Designing a minibinder against a GIY-YIG domain

How does a small protein grip a surface crowded with arginine and lysine? Such side chains offer positive tips for salt bridges, but also long hydrocarbon stems for packing, and here they lie among tyrosine rings and exposed backbone. Each buried charge must repay the cost of shedding its water. The target is a GIY-YIG domain-containing protein from the Terrabacteria group, and the binder has 77 residues.

Target sequence: MNTVLHYVYIVRCVDDTLYTGYATDVARRVATHNAGKGARYTRARLPVELLASWEFATKNEALRIEYALKRWSRRQKLLLIETPTLITLLTAPQANEVE

Starting binder: GIGFLDMEIKFTDSNGKDVLAYATIEFDKETNEVLQLDLESKDEYTESEVYLEAAKRLKKQGIDIFSFFEDIIKEIQ

Here is the predicted structure of the unmutated complex.
């Protein structure tokens, strides 16, 4: 069974900054970053180290979560890594769907 | 196999702001399926337009991410 799963991940860069990304294979993506073939942000800040990842069944949810997490501060991302269930603030159906 | 594409994206957004962004693409060479996409912009407020512009440019290169990202682009607008 060749089901493709979707992940959002956070890596720590050499300068202790955080980078959020999307991948279907997180370990391979981290290796791609460290080979200098990833994002320009991480290429300037190698090596990177995986801190956390979250699995999603759909591409659209993973991409939406990645977009939202990219807007979070370093402190917010560290809180999420410390308390992974906080990801549900982004995965639940919007509590304010009336907007 | 795995293909890699690196693209610098320069355009003026709908508000007249000059945008400099970068796309880094990992794709399956046999199917042209996009496996990874990193879009980076110095200005996060224009990210939806960066996704759309990247999709248009990649389509010209035979890599179709438009349908893959179209729904998410609409959601973040």
């Amino acid at each position: 069974m060749n089901t493709v799963l979707h992940y959002v991940y956070i890596v720590r860069c050499v300068d202790d900054t955080l980078y959020t990304g999307y991948a279907t294979d997180v370990a391979r993506r981290v290796a791609t970053h460290n080979a200098g073939k990833g994002a320009r942000y991480t290429r300037a800040r190698l090596p990177v180290e995986l801190l956390a990842s979250w699995e999603f069944a759909t591409k659209n949810e993973a991409l939406r979560i990645e977009y939202a997490l990219k807007r979070w501060s370093r402190r917010q991302k560290l809180l999420l890594i410390e308390t992974p269930t906080l990801i549900t603030l982004l995965t639940a159906p919007q509590a304010n769907e009336v907007e | 196999g795995i293909g890699f594409l690196d693209m610098e994206i320069k355009f003026t957004d709908s508000n007249g702001k000059d945008v400099l962004a970068y796309a880094t693409i990992e794709f399956d060479k046999e199917t042209n399926e996009v496996l990874q996409l990193d879009l980076e912009s110095k200005d996060e407020y224009t990210e939806s337009e960066v996704y759309l512009e990247a999709a248009k440019r990649l389509k010209k290169q035979g890599i179709d991410i438009f349908s893959f990202f179209e729904d998410i682009i609409k959601e973040i607008q």

Structures and binding effects alike come from computation, not measurement. Each round makes substitutions in the parent, the best binder so far, and is compared with it.

Which label suits E44L/Y45D: beneficial, detrimental or neutral? Prediction: beneficial. In the binder's first helix, Glu44 and Tyr45 only graze the target near Arg71. Leu44 instead packs against target Arg40 and makes a backbone hydrogen bond to target Arg45, while Asp45 stays peripheral. Leucine against an arginine stem may explain the gain, although the substitutions are not separated and binder Phe69 loses contact with target Leu63. This variant becomes the parent.

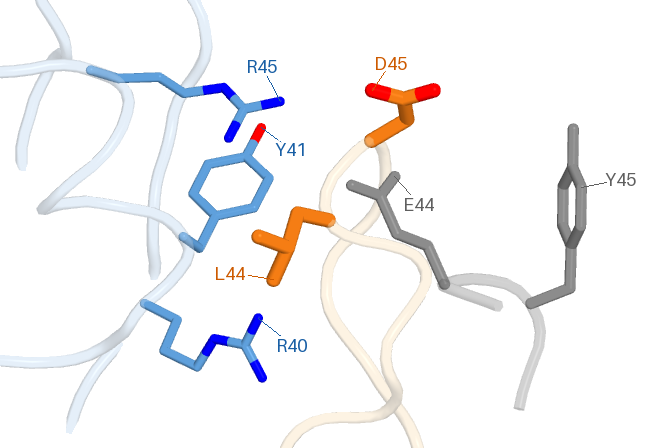
E44L/Y45D near target Arg40, Tyr41 and Arg45, with old side chains gray, new ones orange and target residues blue. In every panel, a dashed line is a polar contact in that particular model; only those that persist from model to model count as bonds in the text.

How does E26Q/E40I/E49Q/L52I change affinity? Prediction: it probably falls sharply. In the parent's strands, Glu26 forms salt bridges with target Arg28 and Arg29, and Glu40 hydrogen-bonds to the backbone of target Arg40 and Tyr41. Glutamine lacks the charge, and isoleucine lacks the acceptor atoms. These losses seem likelier causes than the helix changes at Glu49, which has no steady contact, or Leu52, which rests on target Tyr67. The variant has no reliable pose to inspect.

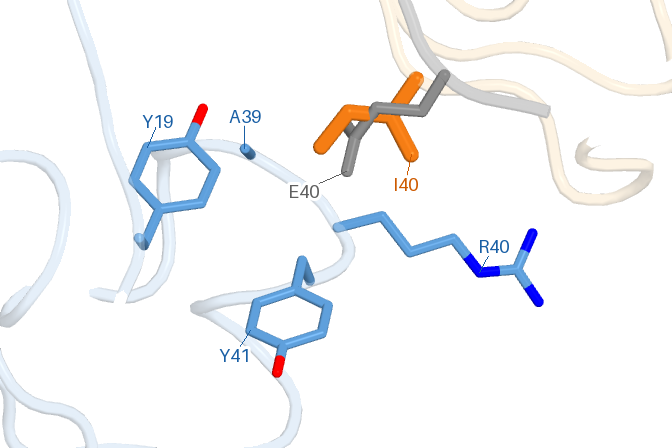
E40I beside target Ala39, Arg40 and Tyr41.

Were the binder to carry E26V/Q36N/D45P/F66L, how would it fare? Prediction: likely far worse than the parent. No convincing complex emerges. Valine removes the charge of binder Glu26, and asparagine shortens Gln36, which reaches the backbone of target Tyr22 from the third strand. Proline could disturb the binder's helix, and loop residue Phe66 gives up the ring that lies against target Lys59. Any of these could contribute.

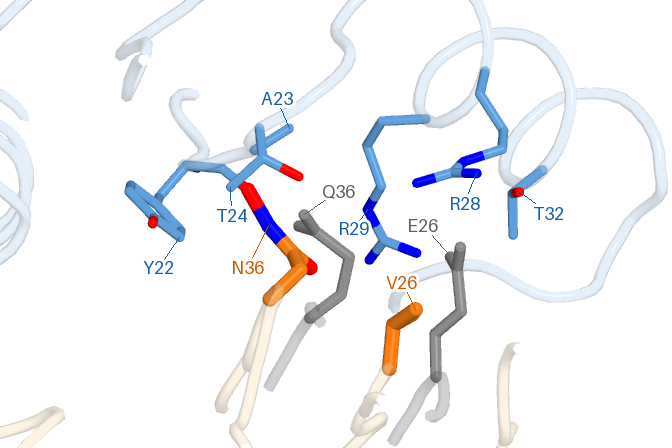
Q36N and E26V near target Tyr22, Ala23, Arg28 and Arg29.

Does D38L/L52A help or harm binding? Prediction: it harms it greatly. Binder Asp38, on the third strand, hydrogen-bonds to target Tyr19 and pairs with target Arg29. Leucine can do neither, which plausibly outweighs removing a charge near target Glu66. Alanine also trims the binder side chain packed against target Tyr67, and the placement of the variant is uncertain.

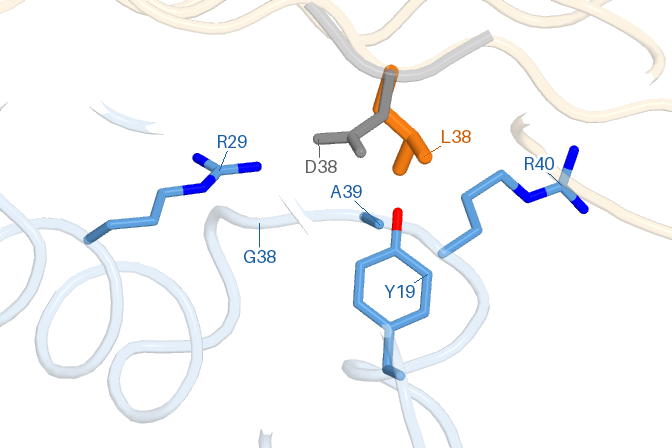
D38L, overlaid on the parent's pose, near target Tyr19, Arg29 and Ala39.

Is D6N/L35F/Y51D/F66M an improvement or a regression in binding? Prediction: a regression. On the binder's first strand, Asn6 holds target Arg43 by a hydrogen bond where aspartate made a salt bridge. Binder Met66 loses the contact with target Lys59, and Phe35 finds no steady partner. Binder Asp51 gains a salt bridge to target Lys70 but sits near the like-charged target Glu66, which may offset the benefit.

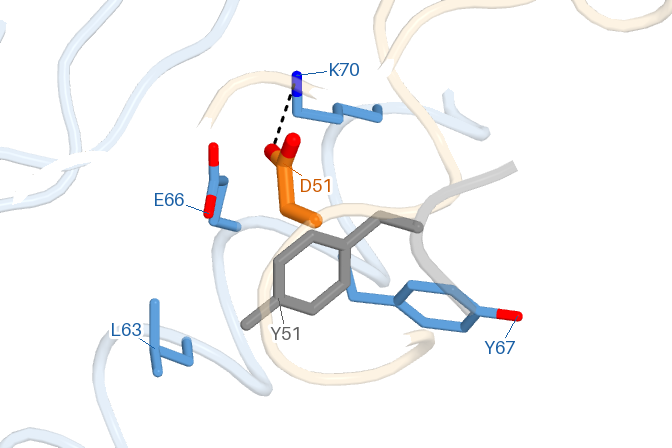
Y51D among target Leu63, Glu66, Tyr67 and Lys70.

Claim: I2M/Y22V/E47R binds better than the parent. Agree or disagree? Prediction: disagree, it binds worse. The binder's helical Glu47 touches target Tyr19 and Thr20 and pairs with target Lys77. Arg47 trades these for packing on target Tyr67, and its positive charge may suit this basic region poorly. Binder Val22 still meets target Arg40, which gains a salt bridge from binder Glu8, while Met2 loses only a marginal contact.

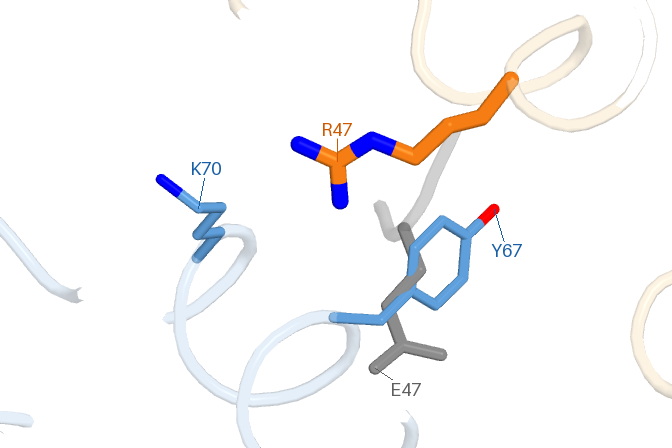
E47R beside target Tyr67 and Lys70, with the parent overlaid on the new pose.

Is I2T/E26P/E47N/Y51W beneficial, detrimental or neutral? Prediction: strongly detrimental. Proline removes binder Glu26's pairing with the target arginines and fits badly in a strand, while Asn47 gives up the charge that meets target Lys77. Binder Ile2 and Tyr51 contribute little contact to begin with. Without a trustworthy pose, position 26 is only a suspect.

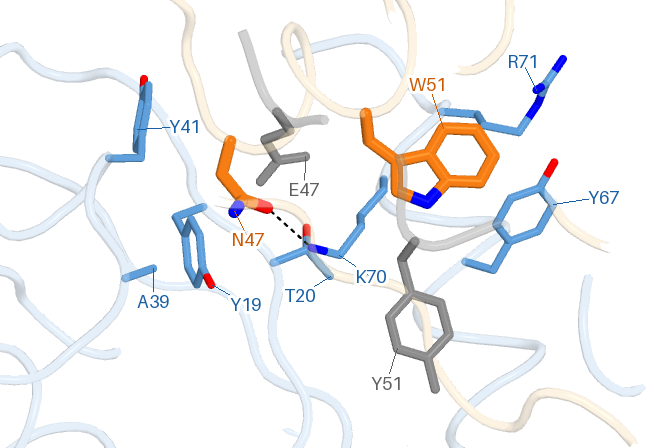
E47N and Y51W with target Tyr19, Thr20, Tyr67 and Lys70.

What does Y22L/Y51R/I63F do to affinity? Prediction: it probably raises it. On the second strand, binder Leu22 packs against target Arg40 as tyrosine did. Binder Arg51 approaches the like-charged target Lys59, and loop position 63 stays out of contact, so the local contacts do not explain the gain. The pose shifts, however: binder Thr24 hydrogen-bonds to target Arg43, Leu44 reaches target Lys70, Asp45 pairs with target Arg71, and Asp38 moves clear of target Glu66. That reseating may be the benefit, and this variant is the new parent.

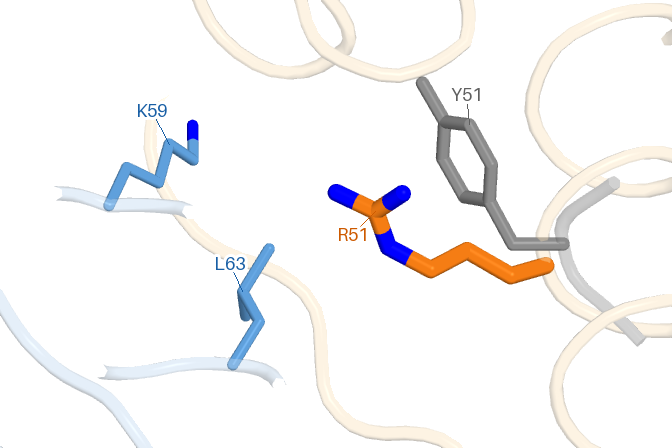
Y51R near target Lys59 and Leu63, with the previous binder overlaid on the new pose.

How would a binder carrying E26Q/E40R fare against the parent? Prediction: likely much worse. Binder position 26 again loses its charge. Arg40 in the binder replaces a carboxylate that accepts hydrogen bonds from the target backbone with a positive donor, right beside the target's own Arg40. No dependable pose results, and either substitution could be responsible.

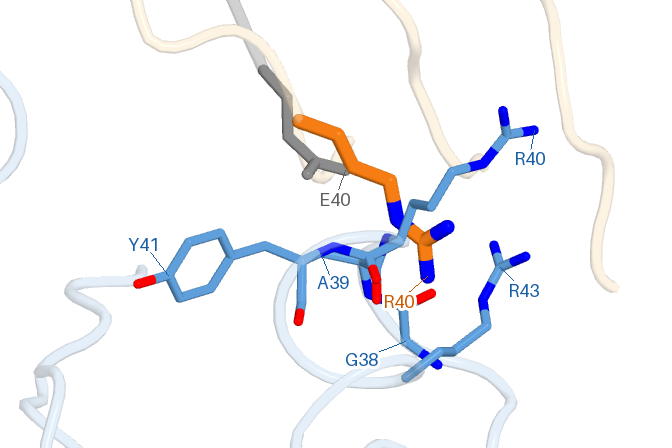
E40R, overlaid on the parent's pose, near target Ala39, Arg40, Tyr41 and Arg43.

Is binding helped or harmed by L39A/E70D/D71S? Prediction: harmed, and badly. The binder's loop gains contacts, Asp70 pairing with target Lys59 and Ser71 hydrogen-bonding to target Asn60. Yet binder Thr24 lets go of target Arg43, Asp38 of target Ala39, and Glu47 of target Tyr67. Binder Leu39 only brushes the target, so shrinking it may act indirectly, by loosening support for the third strand.

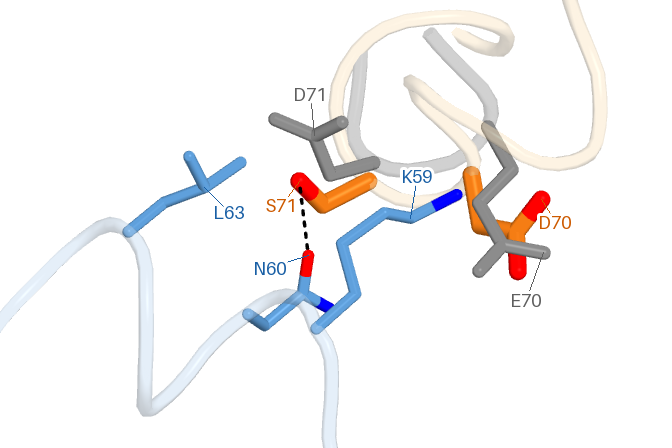
D71S and E70D near target Lys59, Asn60 and Leu63.

For binding, is E47L/L52I an improvement or a regression? Prediction: an improvement. In the shifted pose, binder Glu47 lies on target Tyr67 and pairs with target Lys70. Leu47 abandons that salt bridge and keeps the packing on the ring, where a nonpolar side chain is probably cheaper to bury. Binder position 52 has no steady contact before or after, though an internal effect is possible. Both substitutions carry forward.

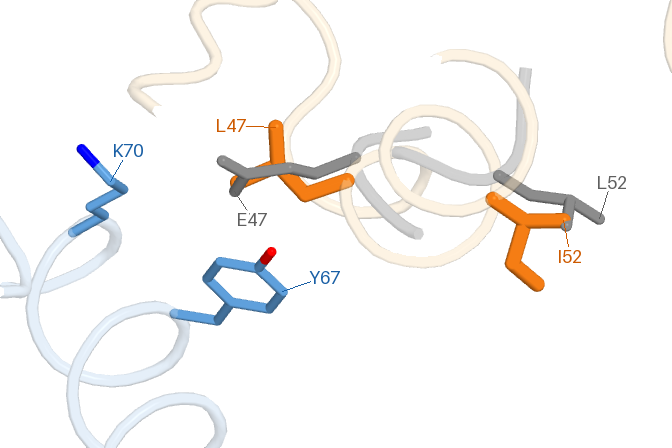
E47L/L52I with target Tyr67 and Lys70.

Claim: E26D/Q36L outbinds the parent. Agree or disagree? Prediction: disagree, it binds worse. The shorter binder Asp26 keeps target Arg29 but no longer reaches Arg28. Binder Leu36 still packs on target Ala23 and Arg29, but cannot hydrogen-bond to the backbone of target Tyr22. Reach and polarity may both matter here.

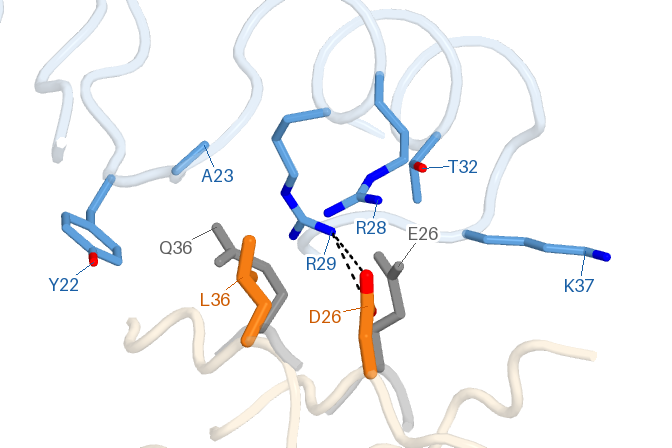
Q36L and E26D near target Tyr22, Ala23, Arg28 and Arg29.

Which label fits T46A/I65V/F66L/F68Y: beneficial, detrimental or neutral? Prediction: beneficial. Binder positions 46, 65 and 66 make no steady target contact in either design, and loop residue Tyr68 keeps phenylalanine's backbone hydrogen bond to target Lys59. The contacts leave the gain unexplained, though alanine's preference for helices might help. The whole set joins the parent.

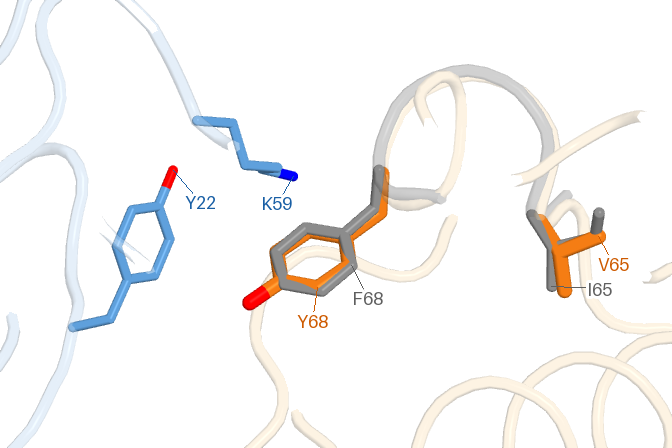
F68Y and I65V with target Tyr22 and Lys59.

How does affinity respond to L22F/D38Q/L47I/Y68F? Prediction: it probably drops. Binder Phe22, Ile47 and Phe68 keep their predecessors' contacts. Binder Gln38 hydrogen-bonds to target Tyr19 and Glu66, but forfeits the salt bridge to target Arg29 and the packing on Ala39. Together with the D38L variant, this suggests that position 38 needs its charge, although neither round isolates it.

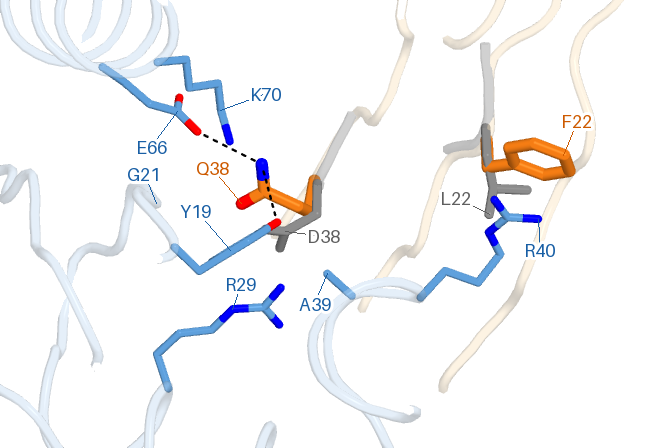
D38Q and L22F near target Tyr19, Arg29, Arg40 and Glu66.

If the binder carried F4M/Y68R, how would it compare? Prediction: likely worse than the parent. Binder Met4 keeps target Lys37 and adds Arg43. Binder Arg68 packs on target Tyr22 but brings positive charge close to Lys59. Despite new contacts from binder Ile2 and Glu70, Gln36 loses its hydrogen bond to the target backbone and Glu40 its packing on target Ala39, which may matter more.

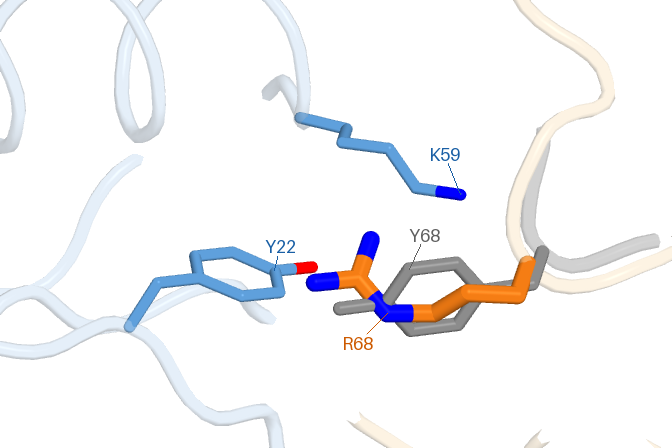
Y68R beside target Tyr22 and Lys59.

Does L44A/D71S help binding or harm it? Prediction: it harms it. Binder Ala44 still touches target Lys70 and Arg71, but a methyl group presumably covers less of their stems than leucine does. Binder Ser71 again hydrogen-bonds to target Asn60, and again belongs to a poorer design, so its own cost cannot be excluded.

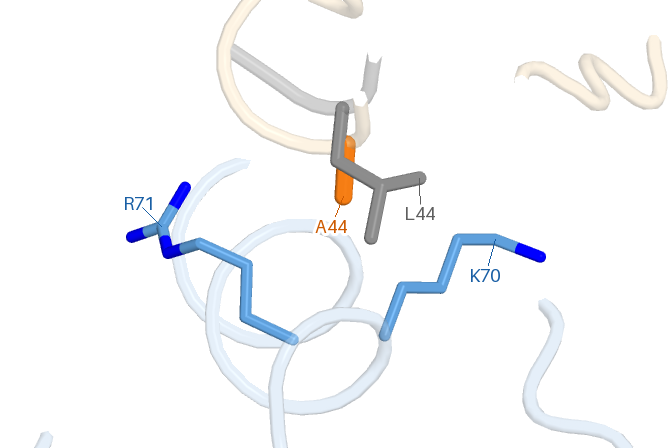
L44A against target Lys70 and Arg71.

Is D6W/E40W a step forward or back in binding? Prediction: a large step back. Bulky rings replace the binder carboxylates that hold target Arg43 and the backbone of target Arg40 and Tyr41. No credible pose is found, consistent with lost polar pairing, crowding or both.

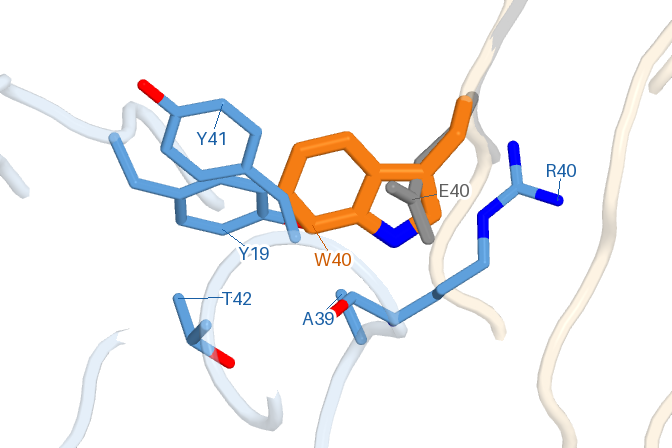
E40W, overlaid on the parent's pose, near target Ala39, Arg40 and Tyr41.

Claim: V50A/L66K binds better than the parent. Agree or disagree? Prediction: disagree, it is about equal. Neither the binder's helix position 50 nor its loop position 66 steadily touches the target, before or after, which probably explains the tolerance. The parent stays.

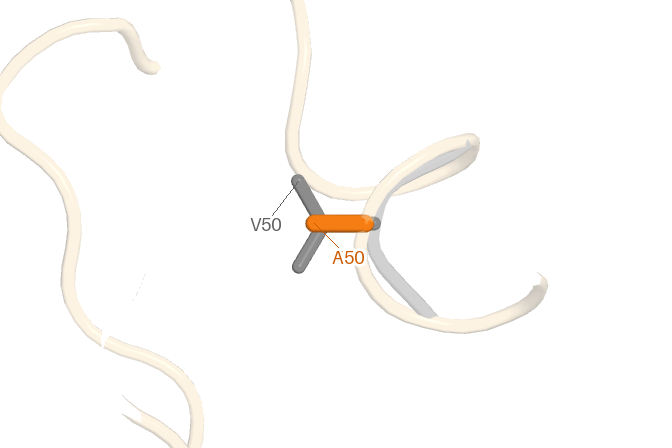
V50A, with no target residue close enough to draw.

Is F4Y/R51K best called beneficial, detrimental or neutral? Prediction: strongly detrimental. Binder Tyr4 packs on target Lys37 just as phenylalanine does. Lys51 only skims target Leu63, against which binder Arg51 packs, and binder Asp38 comes near target Glu66 again. Arginine may help seat the helix, but these modest changes do not fully explain so large a loss.

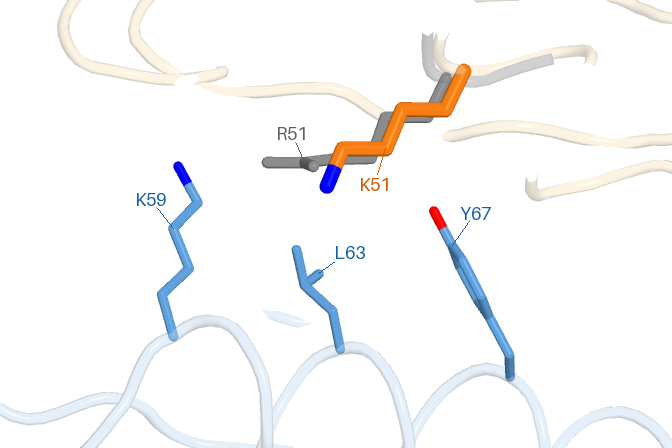
R51K near target Lys59, Leu63 and Tyr67.

The best design combines E44L/Y45D, Y22L/Y51R/I63F, E47L/L52I and T46A/I65V/F66L/F68Y. It is predicted to bind far better than the starting binder, with a confidently modelled interface.

Final binder: GIGFLDMEIKFTDSNGKDVLALATIEFDKETNEVLQLDLESKDLDALSEVRIEAAKRLKKQGFDVLSYFEDIIKEIQ

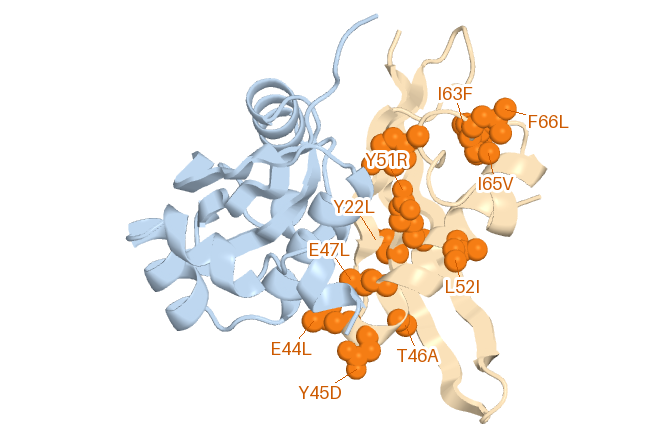
The final complex, with the target pale blue, the binder pale orange and side chains changed from the start as orange spheres.

The predictions favor a binder whose strands supply precisely placed polar groups: Glu26 for target Arg28 and Arg29, Asp38 for target Tyr19 and Arg29, Asp6 and Thr24 for target Arg43, and Gln36 and Glu40 for exposed target backbone. Around these they favor nonpolar packing, with binder Phe4 on target Lys37, Leu22 on target Arg40, Leu44 on target Lys70 and Arg71, and Leu47 on target Tyr67. The binder's helix also offers Asp45 to target Arg71 and Arg51 to target Leu63, while Tyr68 meets target Lys59 through a backbone hydrogen bond.

Because the substitutions come in groups, each preference is an inference. The predictions argue most consistently against neutralizing, shortening or reversing the strand acids, above all at binder positions 26, 38 and 40. They also discourage shrinking Leu44, swapping Arg51 for lysine, and accepting new loop contacts at the expense of those the strands already make.